# Substitutions at a nanobody interface with an MmcQ/YjbR family protein

A phenylalanine in a surface loop marked the site studied here, on an MmcQ/YjbR family DNA-binding protein from Bacteroidales. The site also included a histidine-tryptophan-histidine loop and strands bearing lysine and arginine. The binder was a 113-residue nanobody.

Target sequence: MVIFTESLNIEEVRDYCLAKPFVTEDMPFGDGYVTFRIAGKIFCCLPLARGRIVQLKWNPDEFDDVVETYSYVCQAWHWHKRHMIQFDFDESPIPDSVVQMLIDRSYQYVKGRLTKRQKAELGL

Starting nanobody: QVQLQESGGGLVQAGGSLRLSCAASGNNVSYYSNGWYRQAPGKEREFVAAIDSNRRTKYADSVKGRFTISRDNAKNTVYLQMNSLKPEDTAVYYCASDMGEYWGQGTQVTVSS

A model of the two together, with the target as the first chain:
């Protein structure tokens, strides 16, 4: 009998985000929506009220590539086209390594776009 | 660059009303989540109200039924209508865009008993 390895769940995504340097977590609406930020800038959102969805800030120049490479990745709801991607654990199994890589790329993109003042405040 | 400018604050008696405005430049208010936050002296900033790109709204429990957030796309402006004001509503009110990535300078609201 083959035992399926479970994909990362929302709590594991949260823990993965929080393990990154300089990350803060907040609920901008009080509840039901969790954001992870570096220097106040969002890289990951968890719209908990809508299901097991992960939303990631994305380099718009790389949007076509990621959605063509991963069938489960699409434009995020309620965001500018191409600036935020999402995937839904309830729609498709997603390899843990892909989830972590997408989070890493989002984090590095947002970190790289911080202003000189923001980088200085973090010691970067 | 996104810039947010609040107006409409002031001194008002308890039970009165005020309308706050947040004029935005450098973005389109219809594309993003916009919100109002407040900070009373010696307290942490707290969420008040938000409106998303589809005009869905959220409110803090302390203001539900008294405050209404709205948006005028033609003026690129977000509003907070505050009715039945209480002394507890006294705070600096901040407009925020993109879930707090951009902030205004704040406008003082003081509610006297």
């Amino acid at each position: 009998m083959v035992i399926f390895t479970e994909s990362l769940n929302i709590e594991e995504v949260r823990d993965y985000c929080l393990a990154k340097p300089f990350v803060t977590e907040d609920m901008p609406f009080g509840d039901g929506y969790v954001t992870f930020r570096i220097a106040g800038k969002i890289f990951c959102c968890l719209p908990l009220a809508r299901g097991r969805i992960v939303q990631l800030k994305w380099n718009p120049d790389e949007f076509d590539d990621v959605v063509e490479t991963y069938s489960y990745v699409c434009q995020a709801w309620h965001w500018h086209k191409r600036h935020m991607i999402q995937f839904d654990f309830d729609e498709s199994p997603i390899p843990d390594s892909v989830v972590q890589m997408l989070i890493d790329r989002s984090y590095q993109y947002v970190k790289g776009r911080l202003t000189k003042r923001q980088k200085a405040e973090l010691g970067l | 660059q996104v810039q947010l400018q609040e107006s409409g604050g002031g001194l008002v008696q308890a039970g009165g009303s005020l309308r706050l405005s947040c004029a935005a430049s450098g973005n389109n208010v219809s594309y993003y989540s916009n919100g109002w936050y407040r900070q009373a002296p010696g307290k942490e900033r707290e969420f008040v109200a938000a409106i998303d790109s589809n005009r869905r709204t959220k409110y803090a429990d302390s203001v539900k039924g008294r405050f209404t957030i709205s948006r005028d796309n033609a003026k690129n402006t977000v509003y907070l209508q505050m009715n039945s004001l209480k002394p507890e509503d006294t705070a600096v009110y901040y407009c925020a865009s993109d879930m707090g990535e951009y902030w205004g300078q704040g406008t003082q609201v003081t509610v006297s008993s």

All structures and outcomes described here were computed rather than measured. Numbering is sequential along each chain and follows no antibody scheme. In each round, a script made substitutions in the best design so far, called the parent sequence.

In the starting model, the binder's Phe47, Ala50, Lys58 and Met99 surrounded that phenylalanine, target Phe29. Among the binding loops, CDR1 lay against target His80, CDR2 reached His78, and CDR3 met Lys41, Ile42 and Lys57.

## Round 1

Relative to the parent sequence, Asn54Gln, Met99Val and Gly100Glu made the nanobody a far poorer predicted binder. In CDR2, Asn54 had hydrogen-bonded to target His78, while Met99 in CDR3 had nestled among target Pro28, Phe29, Tyr33, Ile42 and Trp79. The variant could not be placed reliably. Valine may have been too short to span that hydrophobic patch.

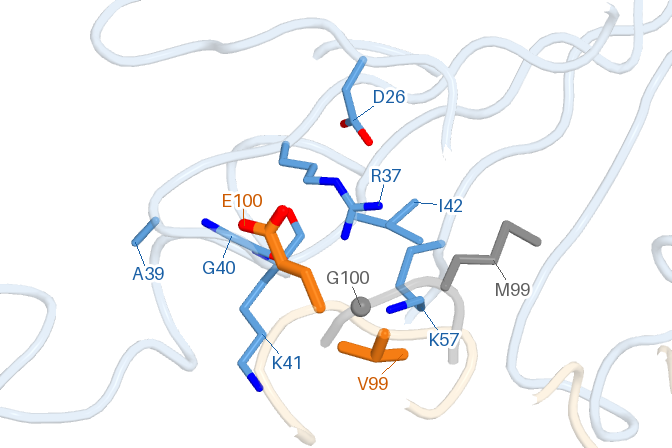
Met99Val and Gly100Glu overlaid on the parent pose near target Arg37 and Ile42, with old side chains gray, new ones orange and target residues blue. Each close-up shows one of several predicted models, with close polar atoms joined by dashes; the discussion ignores those that don't recur across predictions.

## Round 2

Met99Val and Glu101Met, both in CDR3, made the modelled interaction far weaker. Glu101 had formed a salt bridge with target Lys57 and a hydrogen bond to the backbone of target Ile42. Methionine has no carboxylate for either role, which may have compounded the loss of Met99. No dependable complex emerged.

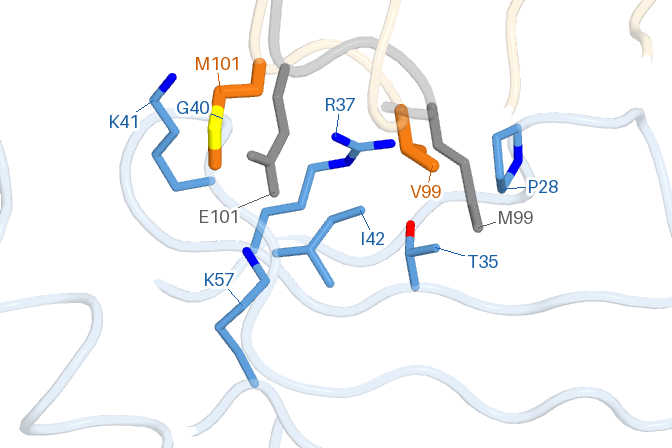
Met99Val and Glu101Met overlaid on the parent pose near target Lys41, Ile42 and Lys57.

## Round 3

The Ser33Asn, Arg56Ile and Met99Asn variant was predicted to bind far less strongly. Ser33 in CDR1 had only grazed target Phe29, and Arg56 in CDR2 had sat near the like-charged target Arg50. The new pose was uncertain, but a short polar amide in place of Met99 seemed the likeliest cause.

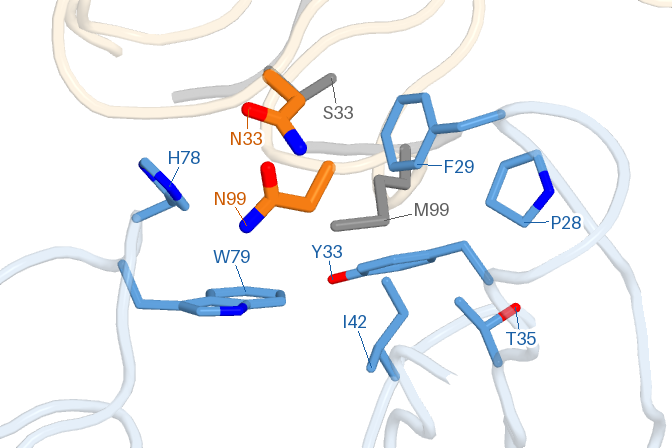
Met99Asn and Ser33Asn beside target Phe29, Ile42 and Trp79.

## Round 4

With Arg56Ile and Lys58Asn in CDR2, predicted affinity diminished versus the parent sequence. Lys58 had rested on target Phe29 and paired with target Asp31. Losing that long, charged side chain may have outweighed any relief of repulsion from target Arg50, although no reliable structure showed this.

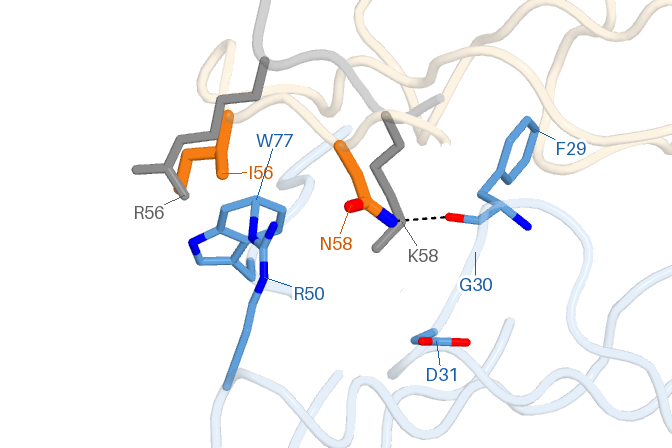
Lys58Asn and Arg56Ile beside target Phe29, Asp31 and Arg50.

## Round 5

Ser33Arg, Asp98Asn and Gly100Gln made the nanobody a far poorer predicted binder. The original residues had only brushed target Phe29, Ile42 and Arg37, respectively, so lost contacts explained little. The variant had no convincing pose, perhaps because arginine and glutamine needed more room.

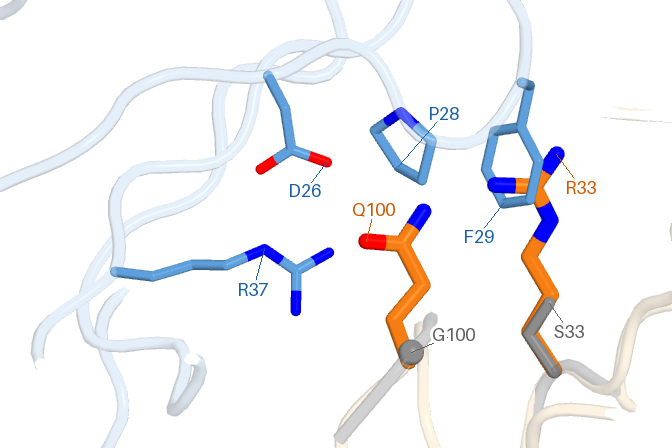
Ser33Arg and Gly100Gln overlaid on the parent pose near target Phe29 and Arg37.

## Round 6

Tyr31Ala and Ser53His made the modelled interaction neither clearly stronger nor weaker. Alanine in CDR1 still touched target His80. In CDR2, histidine lay against target His78 and Trp79, where serine had scarcely reached, but binder Asn54 lost its hydrogen bond to His78. Gains and losses may have cancelled, and the starting design remained the parent.

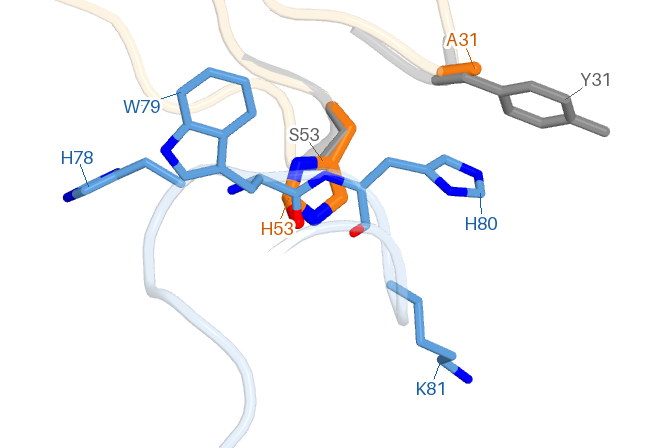
Ser53His and Tyr31Ala near target His78, Trp79 and His80, with the parent overlaid on the new pose.

## Round 7

The Tyr31Phe, Met99Leu and Gly100Ser variant was expected to bind less strongly. Neither Tyr31's contact with target His80 nor Met99's hydrophobic packing had a trustworthy counterpart in the new model. Leucine is nonpolar but branched, so shape may have mattered at binder position 99, although the other substitutions could also have been responsible.

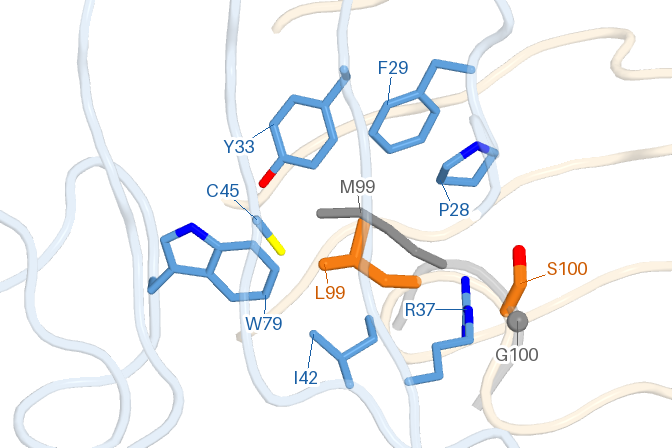
Met99Leu and Gly100Ser beside target Phe29, Arg37 and Trp79.

## Round 8

With Tyr32Ser, Met99Asp and Glu101Leu, computed affinity diminished sharply. Tyr32 in CDR1 had leaned on target His80. In CDR3, a charge replaced the residue serving the hydrophobic patch, and a hydrocarbon replaced the partner of target Lys57. That mismatch plausibly explained why no credible pose appeared.

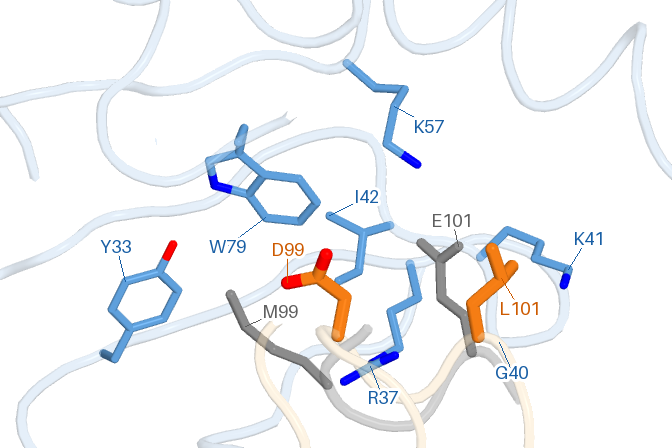
Met99Asp and Glu101Leu overlaid on the parent pose near target Ile42, Lys57 and Trp79.

## Round 9

Tyr31Ser and Gly100Asp made the nanobody a far poorer predicted binder, with no settled placement. Tyr31 had contacted target His80, but a small replacement had been tolerated in round 6. Suspicion therefore fell on Gly100, which hardly touched target Arg37 but may have allowed CDR3 a conformation that side chains hinder.

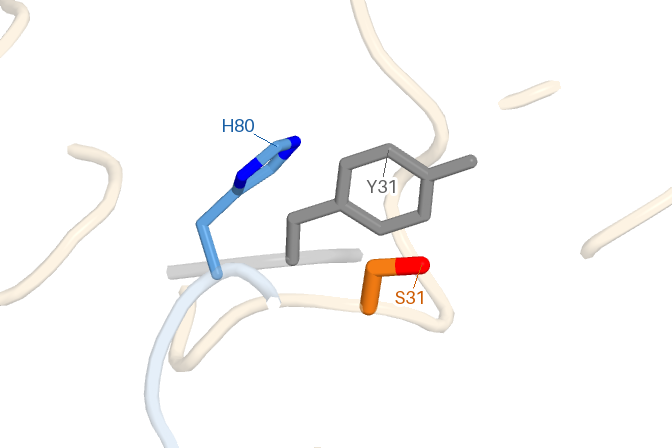
Tyr31Ser beside target His80.

## Round 10

Ser33Thr and Asn54Asp made the modelled interaction stronger, and both entered the parent sequence. Neither new residue kept a steady contact, so Asn54's hydrogen bond to target His78 disappeared. Elsewhere, binder Tyr102 gained a hydrogen bond to target Lys41, binder Arg56 left the vicinity of target Arg50, and binder Lys58 lost its salt bridge. These mixed changes did not clearly explain the gain.

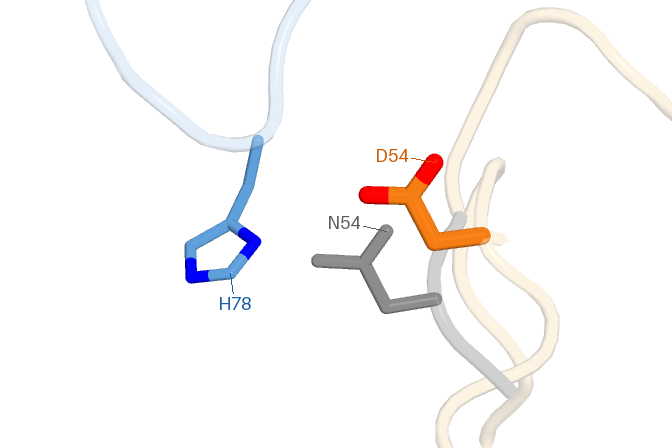
Asn54Asp beside target His78.

## Round 11

The Ala50Gly, Glu101Gln and Tyr102Leu variant was predicted to bind far less strongly than the new parent. It lacked the methyl group against target Phe29, the charge paired with target Lys57, and the tyrosine bonded to target Lys41. Any of these losses could have contributed, and its pose was unresolved.

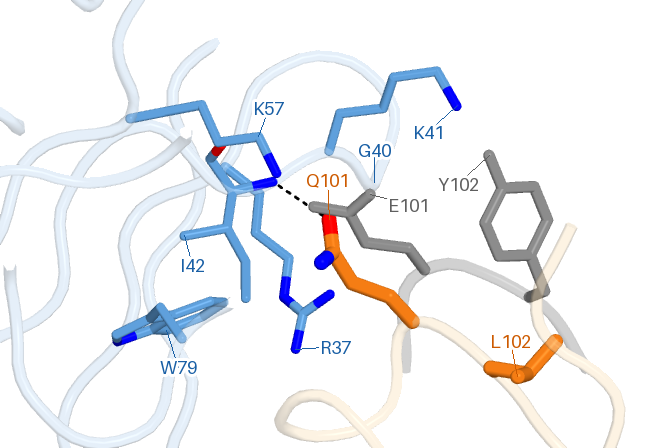
Glu101Gln and Tyr102Leu beside target Lys41, Ile42 and Lys57.

## Round 12

With Tyr32Arg, Asp98Ser and Gly100Ser, predicted affinity fell far below that of the parent sequence. The replaced residues had made only glancing contacts, with target His83, Ile42, Arg37 and Gly40, which did not explain the result. No reliable complex was obtained, once again in a variant lacking Gly100.

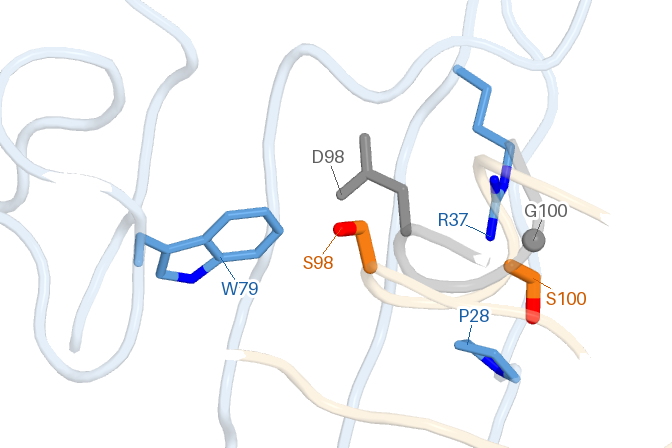
Gly100Ser and Asp98Ser beside target Pro28, Arg37 and Trp79.

## Round 13

Arg56Tyr and Lys58Gln made the nanobody a poorer predicted binder. Tyrosine settled against target His78, which arginine had only skimmed, while position 58 exchanged target Phe29 for Tyr33. The pose shifted, adding CDR1 contacts but separating binder Met99 from target Pro28. The new contacts apparently failed to repay the disturbed packing.

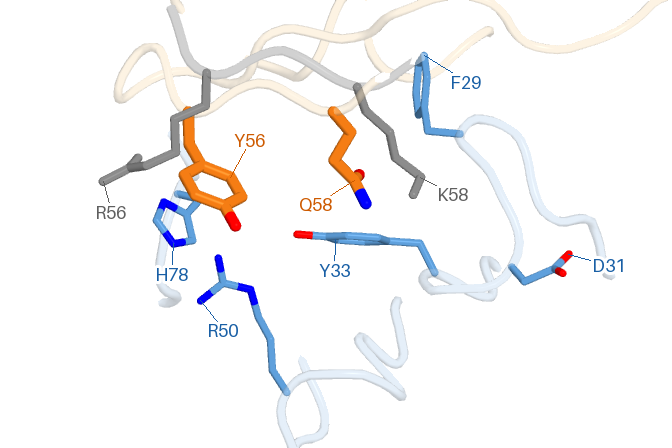
Lys58Gln and Arg56Tyr beside target Phe29, Tyr33 and His78.

## Round 14

Tyr31Asp and Asp52Phe made the modelled interaction stronger, and both were carried forward. Each position had previously made only marginal contact. Phe52 in CDR2 now lay against target Phe29, Tyr33 and His78, an aromatic cluster well suited to another ring. Binder Asp31 hydrogen-bonded to target His80 through backbone and side chain, while binder Thr33 and Asp54 gained hydrogen bonds to target His78. Credit could not be divided between the substitutions.

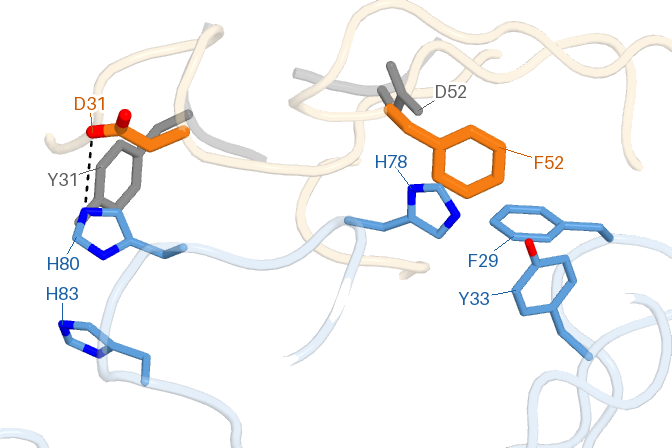
Asp52Phe and Tyr31Asp beside target Phe29, Tyr33, His78 and His80.

## Round 15

The Phe52Asp and Lys58Asn variant was expected to bind far less strongly. Aspartate hydrogen-bonded to target His78 but no longer packed against Phe29 or Tyr33. Asparagine gave up Lys58's contact with target Phe29 and its salt bridge to target Asp31, which the parent had regained. Uncovering Phe29 was a plausible cause.

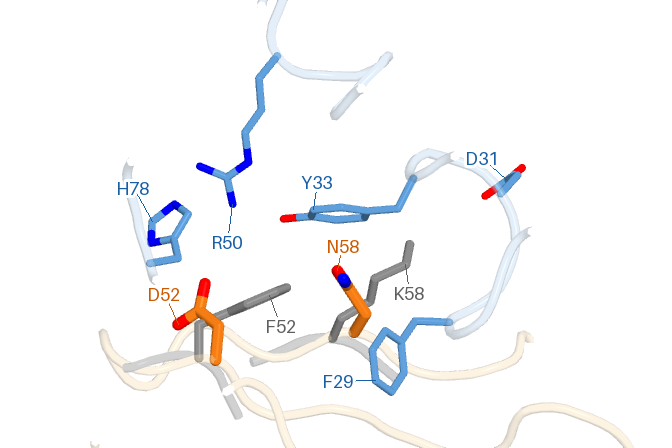
Phe52Asp and Lys58Asn beside target Phe29, Asp31 and His78.

## Round 16

With the CDR1 reversions Asp31Tyr and Thr33Ser, computed affinity diminished. Tyrosine kept the backbone hydrogen bond to target His80 but lost the side-chain one. Serine lost threonine's packing against target Phe29 and its bond to the His78 backbone, suggesting that the extra methyl group helped seat the loop. New hydrogen bonds from binder Ser53 and Tyr102 did not compensate.

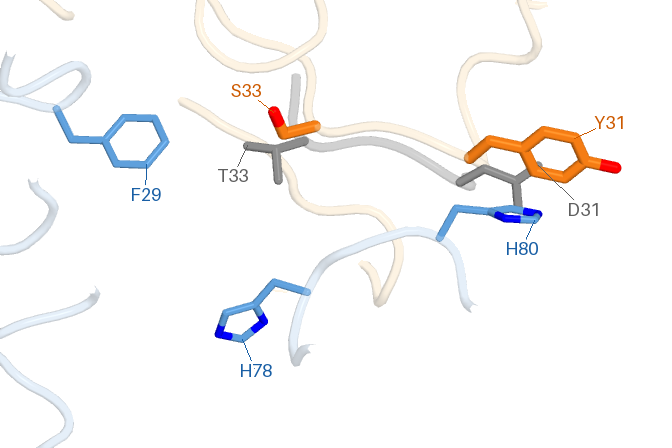
Asp31Tyr and Thr33Ser beside target Phe29, His78 and His80.

## Round 17

Phe52Thr and Ser53Gln made the nanobody a poorer predicted binder. Glutamine engaged target His78 and Trp79 more fully than serine had, but threonine made no lasting contact with the aromatic cluster, and CDR1 lost contacts with target His78 and His80. As in round 15, removing the ring appeared costly.

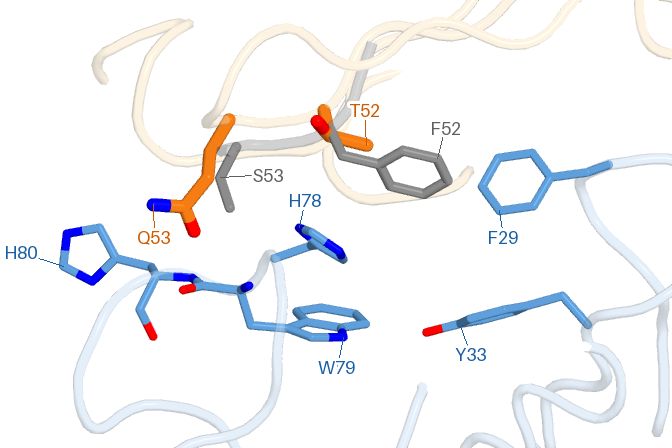
Ser53Gln and Phe52Thr beside target Phe29, His78 and Trp79.

## Round 18

Ser53Ile, Arg55Gly and Asp98Asn made the modelled interaction stronger, and all three joined the parent sequence. Isoleucine packed against target His78 and Trp79, which serine had only grazed. Asn98 traded aspartate's salt bridge with target Lys57 for contact with Trp79, while position 55 had no steady contact before or after. Better burial of the tryptophan may have outweighed hydrogen bonds lost by binder Asp31 and Asp54.

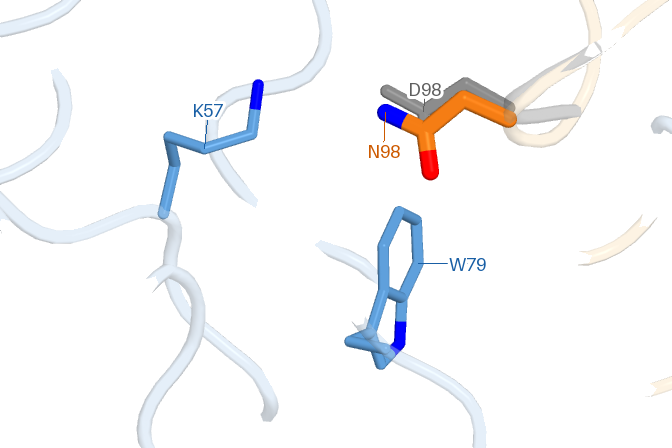
Asp98Asn beside target Lys57 and Trp79.

## Round 19

The Thr33Ser and Glu101Tyr variant was predicted to bind far less strongly. Thr33 had engaged target Phe29 and His78, and Glu101 had held target Lys41, Ile42 and Lys57. The variant could not be positioned with confidence. Because a pose had survived Thr33Ser in round 16, the bulky, neutral tyrosine was the likelier cause.

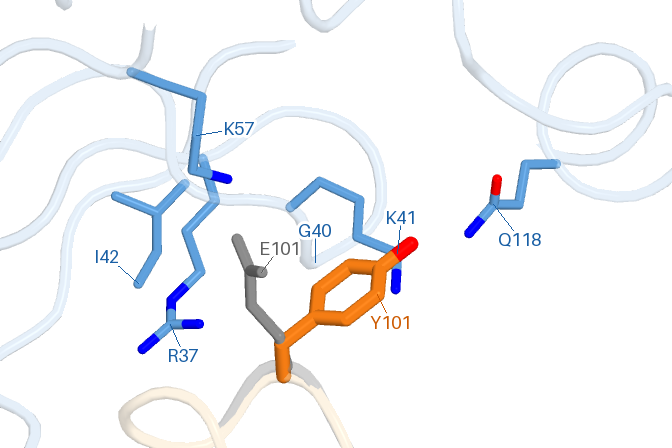
Glu101Tyr overlaid on the parent pose near target Lys41, Ile42 and Lys57.

## What the predictions favored

The best design came from round 18 and was predicted to bind far better than the starting nanobody. It carried Tyr31Asp, Ser33Thr, Asp52Phe, Ser53Ile, Asn54Asp, Arg55Gly and Asp98Asn.

Final sequence: QVQLQESGGGLVQAGGSLRLSCAASGNNVSDYTNGWYRQAPGKEREFVAAIFIDGRTKYADSVKGRFTISRDNAKNTVYLQMNSLKPEDTAVYYCASNMGEYWGQGTQVTVSS

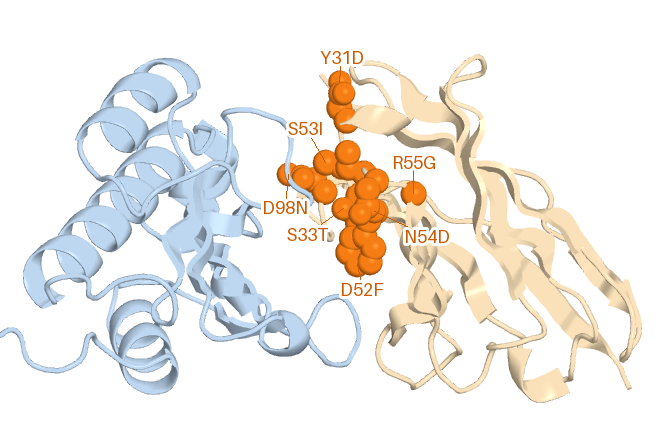
The final complex, with the target pale blue, the binder pale orange and side chains that differ from the start as orange spheres.

The predictions favored a binder that enclosed target Phe29 with nonpolar surface, supplied by Thr33, Phe47, Ala50, the ring of Phe52, the flexible Met99 and the long Lys58. Around target His78, Trp79 and His80, they favored packing from the binder's Asp31, Tyr32, Ile53 and Asn98. Polar anchors completed the interface: acidic Glu101 paired with target Lys57, basic Lys58 paired with target Asp31, and framework Tyr37 hydrogen-bonded to the backbone of target Pro28.

No substitution was tested alone, so individual roles remained inferences. Still, every variant that replaced the binder's Phe52, Lys58, Met99, Gly100 or Glu101 fared worse. The predictions thus argued against small polar residues at 52, shorter neutral ones at 58, branched or polar ones at 99, added side chains at 100, and loss of the negative charge at 101.